# Editing an antibody against a Cupriavidus OB-fold protein

The target is an OB-fold domain-containing protein from the bacterium Cupriavidus, and the sequence here may be just one domain of it. The binding site spans several strands, their neighboring loops and a little helix. Every structure and outcome below is computed, and none rests on a binding measurement.

Target: MQRILTTTALAAALGLSAAGASAQYTGPSTVPVMTVKALQADGKDDQQAVLRGKIVSSVGDERYLFSDGTGQIKVKIKARTWPAQKPVDAQTTVELVGEYDKELIGESHFDVKEIRLP

Starting antibody Fv: VH: QVQLPESGPRLVKPSETLSLTCSVSGESISNRNYAWTWIRQHPGKGLEWIGNILSSGSTNYSPSLKTRLTISIDTSKNQFYLRLNSATAADTAVYYCARGNYDGDLPYPLKMGIDVWGQGTTVTVSS VL: DIVMTQSPLSLPVTPGEPASISCRSSQSLDDSDGGTDVDWYLQKPGQSPQLLIYLISVRASGVPDRFSGSGSGTYFTLKISRVEAEDVGVYYCMQVDPTTGTFGQGTKVEIK

Predicted starting complex, target first:
Amino acid sequence: MQRILTTTALAAALGLSAAGASAQYTGPSTVPVMTVKALQADGKDDQQAVLRGKIVSSVGDERYLFSDGTGQIKVKIKARTWPAQKPVDAQTTVELVGEYDKELIGESHFDVKEIRLP
Amino acid sequence: QVQLPESGPRLVKPSETLSLTCSVSGESISNRNYAWTWIRQHPGKGLEWIGNILSSGSTNYSPSLKTRLTISIDTSKNQFYLRLNSATAADTAVYYCARGNYDGDLPYPLKMGIDVWGQGTTVTVSS
Amino acid sequence: DIVMTQSPLSLPVTPGEPASISCRSSQSLDDSDGGTDVDWYLQKPGQSPQLLIYLISVRASGVPDRFSGSGSGTYFTLKISRVEAEDVGVYYCMQVDPTTGTFGQGTKVEIK
Repeated sequence: MQRILTTTALAAALGLSAAGASAQYTGPSTVPVMTVKALQADGKDDQQAVLRGKIVSSVGDERYLFSDGTGQIKVKIKARTWPAQKPVDAQTTVELVGEYDKELIGESHFDVKEIRLP
Repeated sequence: QVQLPESGPRLVKPSETLSLTCSVSGESISNRNYAWTWIRQHPGKGLEWIGNILSSGSTNYSPSLKTRLTISIDTSKNQFYLRLNSATAADTAVYYCARGNYDGDLPYPLKMGIDVWGQGTTVTVSS
Repeated sequence: DIVMTQSPLSLPVTPGEPASISCRSSQSLDDSDGGTDVDWYLQKPGQSPQLLIYLISVRASGVPDRFSGSGSGTYFTLKISRVEAEDVGVYYCMQVDPTTGTFGQGTKVEIK
């Protein structure tokens, strides 16, 4: 009685749950896709957006230059946000999910929360 | 690695067509990330952009050459071509083919430089 | 059509010292449609041109960090923080828009 319930439930739940918990939602999203130009012209502080383009260079301190053909914006990407097993370089098209950090003094930037490879 | 040798006649008579071939090796010309480009350099002068072609066959031409210019692509041969009609002495130059980085799938085209160049071929237009 | 005007046209340099080349466009490149940028190329003696900088400020792969680009509007600059003997040649800026490109006339950099 105890042995059957313990072995069946524990092995299946732990193994599949751990693998299936990749933490990536792949269904529809209500966060708007925006161009860099539109975000810089009309974006509000803390506004969520998706940017589609390329991370064209590193500028140090976890900051990068991003371009989508409408403009360029500095993005902050923490080390753990990068895809674990897929290299990203200046030729890789990405979607950056994050928030606009609008600054009154100094340079505005985009805080990246997720990198998607379309 | 990627190489872009130019080939074609080195002497062209006035009023005839200047025709060149760029043979792409080391990668597929069908790659959607590139614009296949022609550039020339007149004797003792600087560089002049001529035009480009995408793997789709879409072209962009220098306005000063557009009426005489045809750029074409043959993906099965991994080649692209330059034809410049009604040649004159002013068309005497070193001609380069080159690879431009291009992403036209974005809402606005993103261009990231012309990063691979052929060695160039001299074409002389003379009687 | 946009005209790109380089200055100076001839630049004698001493190795170890900084150098600066400017490029001025006939129209502002802060176009509302986007996609207009500036590249920099070096043509060493007897060689094909090579890409140094694209998107105004991004170094191409393998280009030393002594090269930097900047600018906006009508005025763009290439700087070499410490010139080396291998940096001699003709430098070209290039305006790049969605459908065309235009080179500057070139700046010849040589050891004095």

Residues are numbered sequentially along each chain, without an antibody numbering scheme. The heavy chain's CDR-H3 loop lies across target Lys54 and the stretch from Ser67 to Thr70, while light-chain loops reach target Lys37, Val56, Gly69 and Gln72. Each design is compared with the parent, the best sequence so far.

## Heavy Y108W and light L55F

Do heavy Y108W and light L55F push affinity up or down?

Prediction: Down.

In the parent, heavy Tyr108 rests against target Thr70, while light Leu55 touches target Val56 and forms a backbone hydrogen bond with Gln72. Both replacements are bulkier and may fit poorly, but the design has no reliable pose to confirm that.

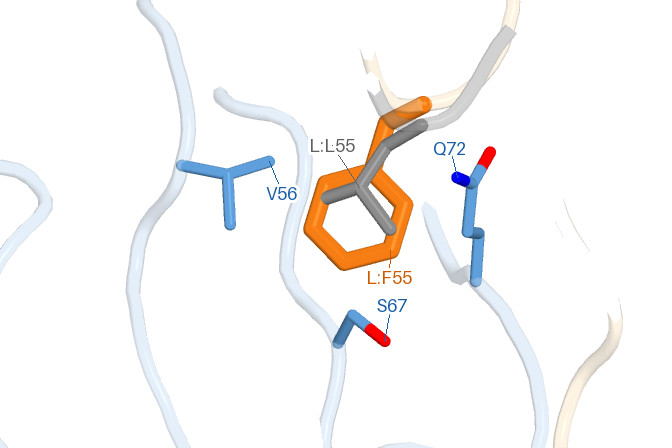
Light L55F near target Val56, Ser67 and Gln72, with the old side chain gray, the new one orange and target residues blue. Each close-up shows one of several predicted models, with close polar atoms joined by dashes; only those that persist from model to model count as bonds in the text.

## Heavy L106V and light S32Q

Should a binder with heavy L106V and light S32Q be a priority?

Prediction: No, binding falls sharply.

Heavy Leu106 nestles against target Arg52, Gly53 and Asp68, and light Ser32 makes a backbone hydrogen bond with target Lys37. The shorter valine may not reach as far as leucine, though the new pose is too uncertain to tell which edit matters.

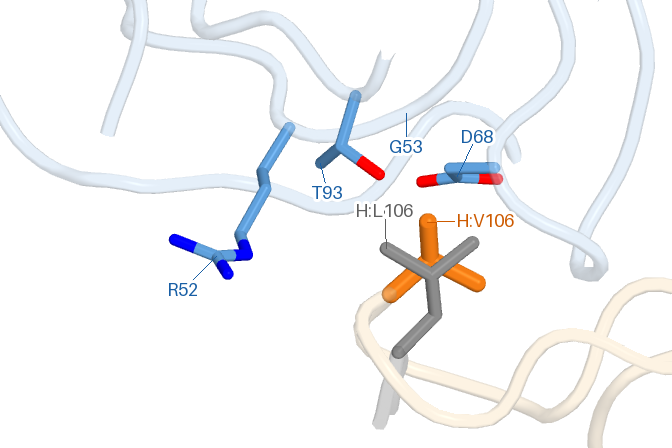
Heavy L106V beside target Arg52, Gly53, Asp68 and Thr93.

## Heavy M112E and light S32W

Are heavy M112E and light S32W worth trying?

Prediction: Probably not; a large loss of binding is expected.

Heavy Met112 lies against target Lys54. Glutamate might seem a natural partner for lysine, but it gives up a hydrophobic side chain, while tryptophan greatly enlarges light Ser32 near target Lys37. Either could be costly, and no dependable pose emerges.

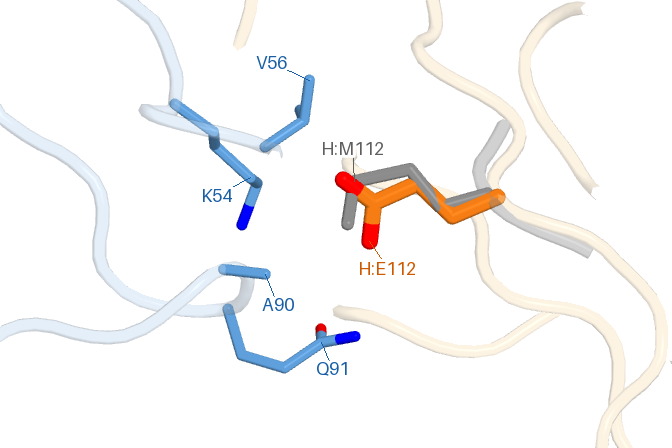
Heavy M112E, overlaid on the parent's pose, near target Lys54, Val56, Ala90 and Gln91.

## Heavy P109V and M112F

Does a design with heavy P109V and M112F retain, exceed or fall short of the parent's binding?

Prediction: It falls far short.

Heavy Pro109 only grazes target Gly69, but its ring may shape CDR-H3. Phenylalanine keeps heavy position 112 hydrophobic, yet is less adaptable than the methionine against target Lys54. With the pose unresolved, both explanations remain guesses.

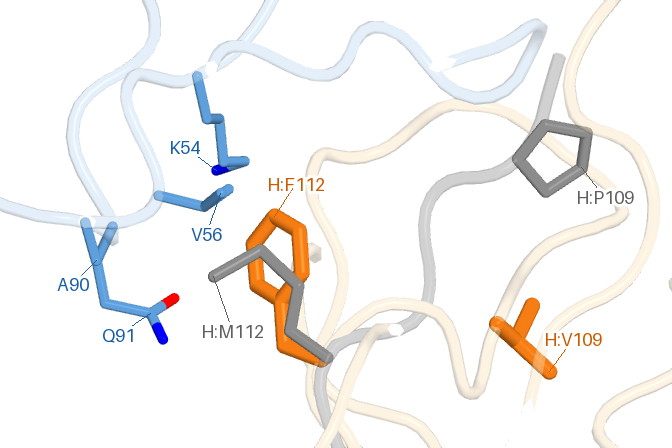
Heavy M112F and P109V, overlaid on the parent's pose, with target Lys54, Val56, Ala90 and Gln91.

## Heavy D103S and light L55R

Would heavy D103S and light L55R hurt the binder's grip?

Prediction: Yes, they weaken it greatly.

Heavy Asp103 forms a salt bridge with target Lys54 and a hydrogen bond with Thr93. Serine cannot supply that charge, and arginine replaces the hydrophobic light Leu55 beside target Val56. Both are plausible liabilities, although the design cannot be placed with confidence.

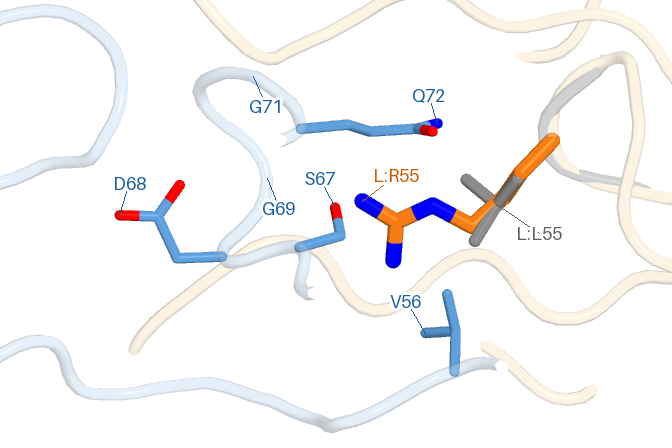
Light L55R, overlaid on the parent's pose, near target Val56, Ser67, Gly69 and Gln72.

## Heavy N101P and Y108T

Which way do heavy N101P and Y108T move affinity?

Prediction: Up.

Heavy Thr108 sits against target Gly69, where tyrosine met Thr70. Heavy Pro101 just brushes target Gln91, as asparagine did, while the unedited heavy Pro107 gains packing against target Thr35 and Asp68. The added proline may steady the loop, but the edits' contributions cannot be separated. Both carry forward into the new parent.

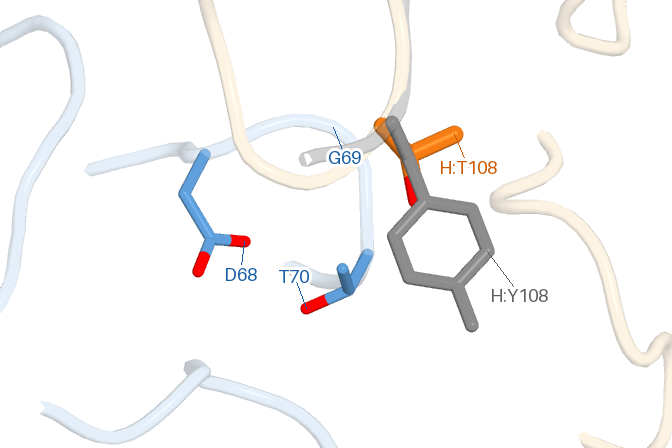
Heavy Y108T beside target Asp68, Gly69 and Thr70.

## Heavy T108F and K111M

Do heavy T108F and K111M deserve priority?

Prediction: Yes, binding rises.

Heavy Phe108 keeps threonine's contact with target Gly69, adds Thr70, and forms a backbone-to-backbone hydrogen bond with Asp68. Heavy position 111 has no lasting target contact as lysine or methionine.

The gain comes despite heavy Leu106 losing target Arg52 and Gly53, and heavy Leu110 losing target Lys54. A flat ring may suit this glycine-containing loop, though K111M could help indirectly. This design becomes the parent.

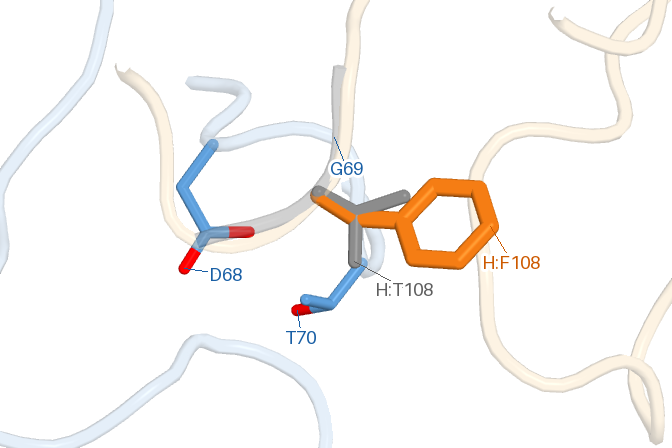
Heavy T108F beside target Asp68, Gly69 and Thr70.

## Heavy P109A and light G35I

Is it worth making heavy P109A with light G35I?

Prediction: Probably not; binding is expected to drop steeply.

Light Ile35 keeps glycine's backbone hydrogen bond with target Gly69 and adds packing there, while heavy Ala109 loses proline's faint touch on that residue.

Elsewhere, heavy Pro107 loses its packing on target Asp68, and heavy Phe108 its hydrogen bond to it. Heavy Leu106 trades target Lys54 for Arg52, and heavy Leu110 regains Lys54. CDR-H3 seems to shift, and the weaker hold on Asp68 may outweigh the new packing.

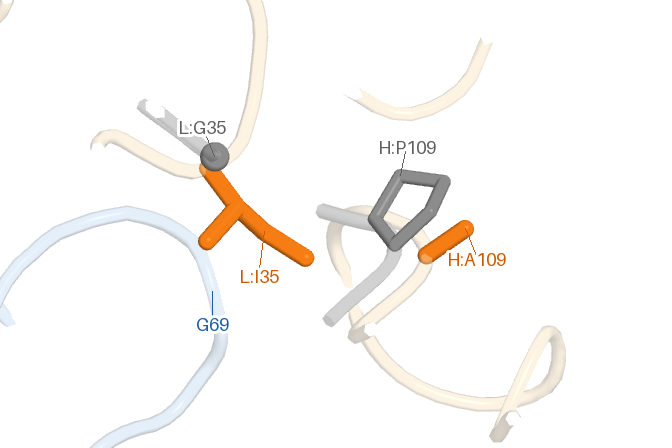
Light G35I and heavy P109A around target Gly69.

## Light L29S and S32D

With light L29S and S32D, does binding match, exceed or fall short of the parent's?

Prediction: It falls short.

Light Asp32 retains serine's backbone hydrogen bond with target Lys37, but no salt bridge appears. Light position 29 has no steady target contact either way, and heavy Leu110 gains packing on target Ser67. These contacts do not explain the decline; perhaps light Leu29 supports its loop from within.

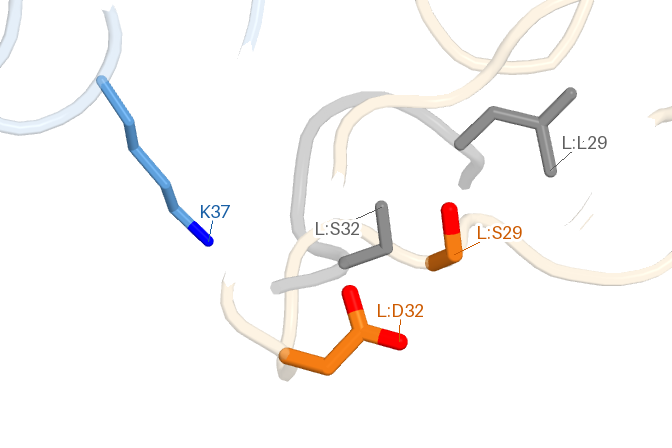
Light S32D and L29S with target Lys37.

## Heavy P109S and light I56T

Would heavy P109S and light I56T loosen the binder's hold?

Prediction: Yes, severely.

Heavy Pro109 and light Ile56 make only glancing contact, with target Gly69 and Gln72 respectively, and the edited design has no trustworthy pose. Valine, alanine and now serine at heavy position 109 all accompany large losses. That suggests a structural role for proline, although each comes with another edit.

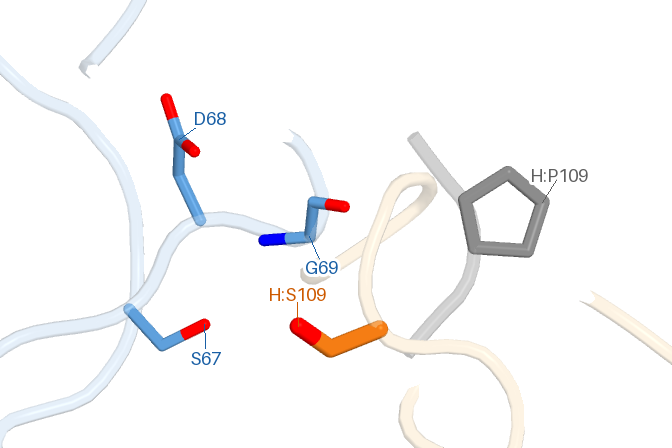
Heavy P109S, overlaid on the parent's pose, near target Ser67, Asp68 and Gly69.

## Light G35P and Y54F

Do light G35P and Y54F raise or lower affinity?

Prediction: They lower it.

Light Pro35 presses against target Gly69 and Thr70 but loses glycine's backbone hydrogen bond, perhaps because proline restricts the backbone and has no amide hydrogen. In the framework, light Phe54 drops tyrosine's slight contact with target Ala90. Light Val58 also loses target Val56, and heavy Leu110's added packing on target Lys54 and Ser67 apparently does not compensate.

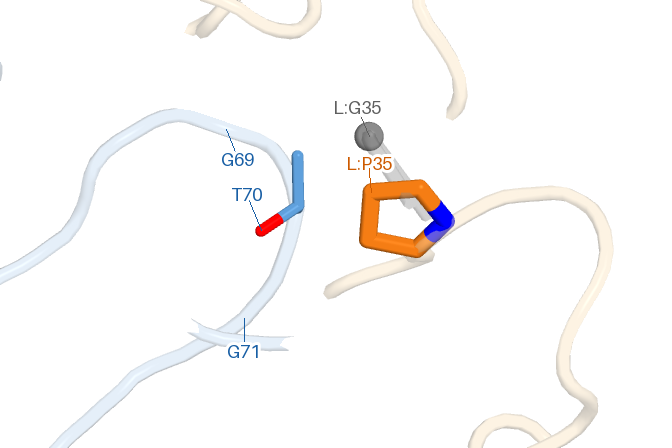
Light G35P beside target Gly69, Thr70 and Gly71.

## Light D33K and D37Q

Should light D33K and D37Q be prioritized?

Prediction: Yes, binding improves.

Light Lys33 skims target Lys37, as aspartate did, and now Thr70 too. Light Gln37 gives up aspartate's hydrogen bond with target Gln72 and only brushes Gly69.

The clearer gains lie elsewhere: light Gly35 adds a backbone hydrogen bond with target Thr70, heavy Leu106 regains target Gly53, and heavy Leu110 packs against target Ser67. Removing these negative charges may let CDR-L1 settle better against the loop bearing target Asp68. Both edits join the parent.

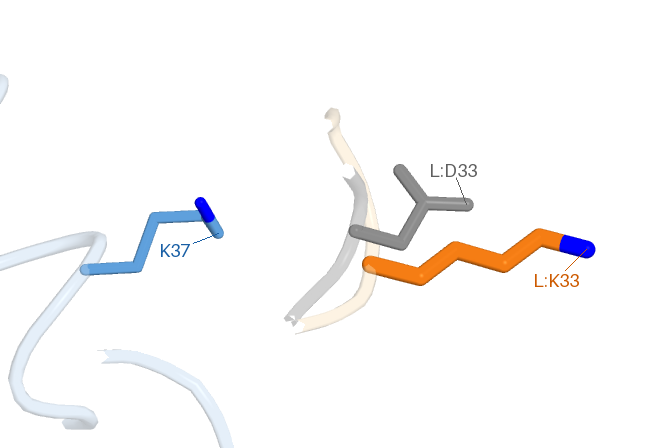
Light D33K near target Lys37.

## Heavy P101Q and L110F

Are heavy P101Q and L110F a worthwhile pair?

Prediction: Probably not; the expected loss is large.

In this parent, heavy Pro101 rests on target Gln91, and heavy Leu110 fits among target Lys54, Ser67 and Gly69. Glutamine may loosen the loop, and phenylalanine may crowd that space, but the pose is too doubtful to say.

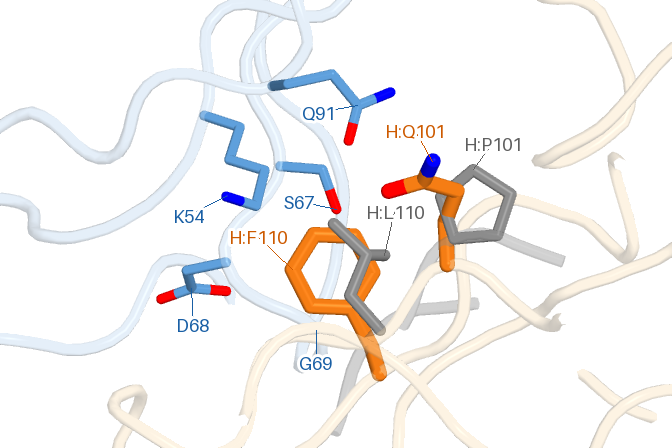
Heavy L110F and P101Q with target Lys54, Ser67, Gly69 and Gln91.

## Light G35H and I56L

Does a design with light G35H and I56L keep, beat or trail the parent's binding?

Prediction: It trails far behind.

Light His35 loses glycine's backbone hydrogen bonds with target Gly69 and Thr70, leaving only faint contact. Light Leu56 loses isoleucine's slight touch on target Gln72. Isoleucine, proline and histidine at light position 35 all appear in weaker designs, so glycine's small size or flexibility may matter, though none is tested alone.

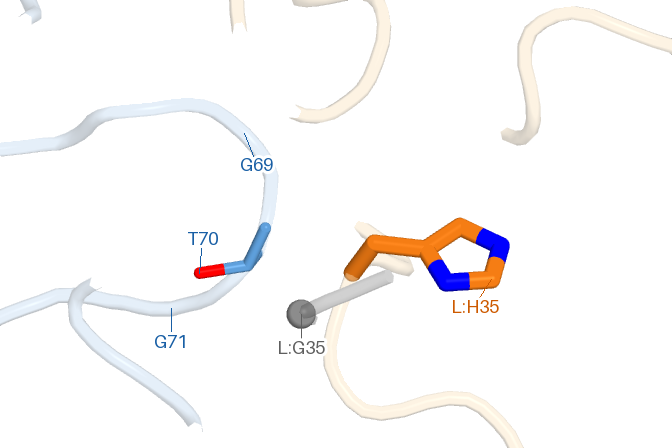
Light G35H beside target Gly69, Thr70 and Gly71.

## What this target wants

The best design carries heavy N101P, Y108F (by way of threonine) and K111M, plus light D33K and D37Q. It is predicted to bind far better than the start, with a confidently modelled interface.

Final sequence: VH: QVQLPESGPRLVKPSETLSLTCSVSGESISNRNYAWTWIRQHPGKGLEWIGNILSSGSTNYSPSLKTRLTISIDTSKNQFYLRLNSATAADTAVYYCARGPYDGDLPFPLMMGIDVWGQGTTVTVSS VL: DIVMTQSPLSLPVTPGEPASISCRSSQSLDDSKGGTQVDWYLQKPGQSPQLLIYLISVRASGVPDRFSGSGSGTYFTLKISRVEAEDVGVYYCMQVDPTTGTFGQGTKVEIK

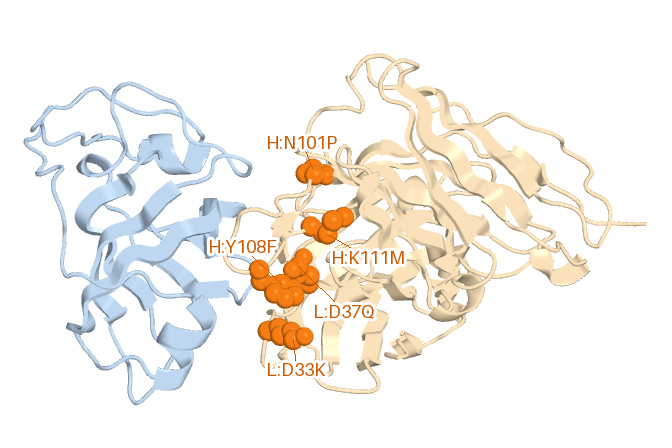
The final complex, with the target pale blue, the binder pale orange and side chains that differ from the start as orange spheres.

The predictions favor a largely hydrophobic CDR-H3, anchored by acidic heavy Asp103 at target Lys54 and Thr93. Heavy Leu106, Leu110 and Met112 surround that lysine with nonpolar side chains, while heavy Pro107 and aromatic Phe108 cover target Thr35 and the Asp68 to Thr70 loop. Prolines at heavy 101 and 109 probably help hold the shape.

On the light chain, they favor Gly35 for backbone bonding with target Gly69 and Thr70, aliphatic Leu55 and Val58 against target Val56, and lysine and glutamine in place of the aspartates at 33 and 37. Backbone hydrogen bonds also link light Asp31 to target Lys37 and heavy Asp105 to target Arg52.

They disfavor replacing heavy Pro109 or light Gly35, removing heavy Asp103's charge, shortening heavy Leu106, and putting charged or aromatic residues at heavy 112 or light 55. Changes to light Ser32 or Ile56, and an aromatic at heavy 110, also look unpromising. Because every design pairs two edits, each preference for a single position remains an inference.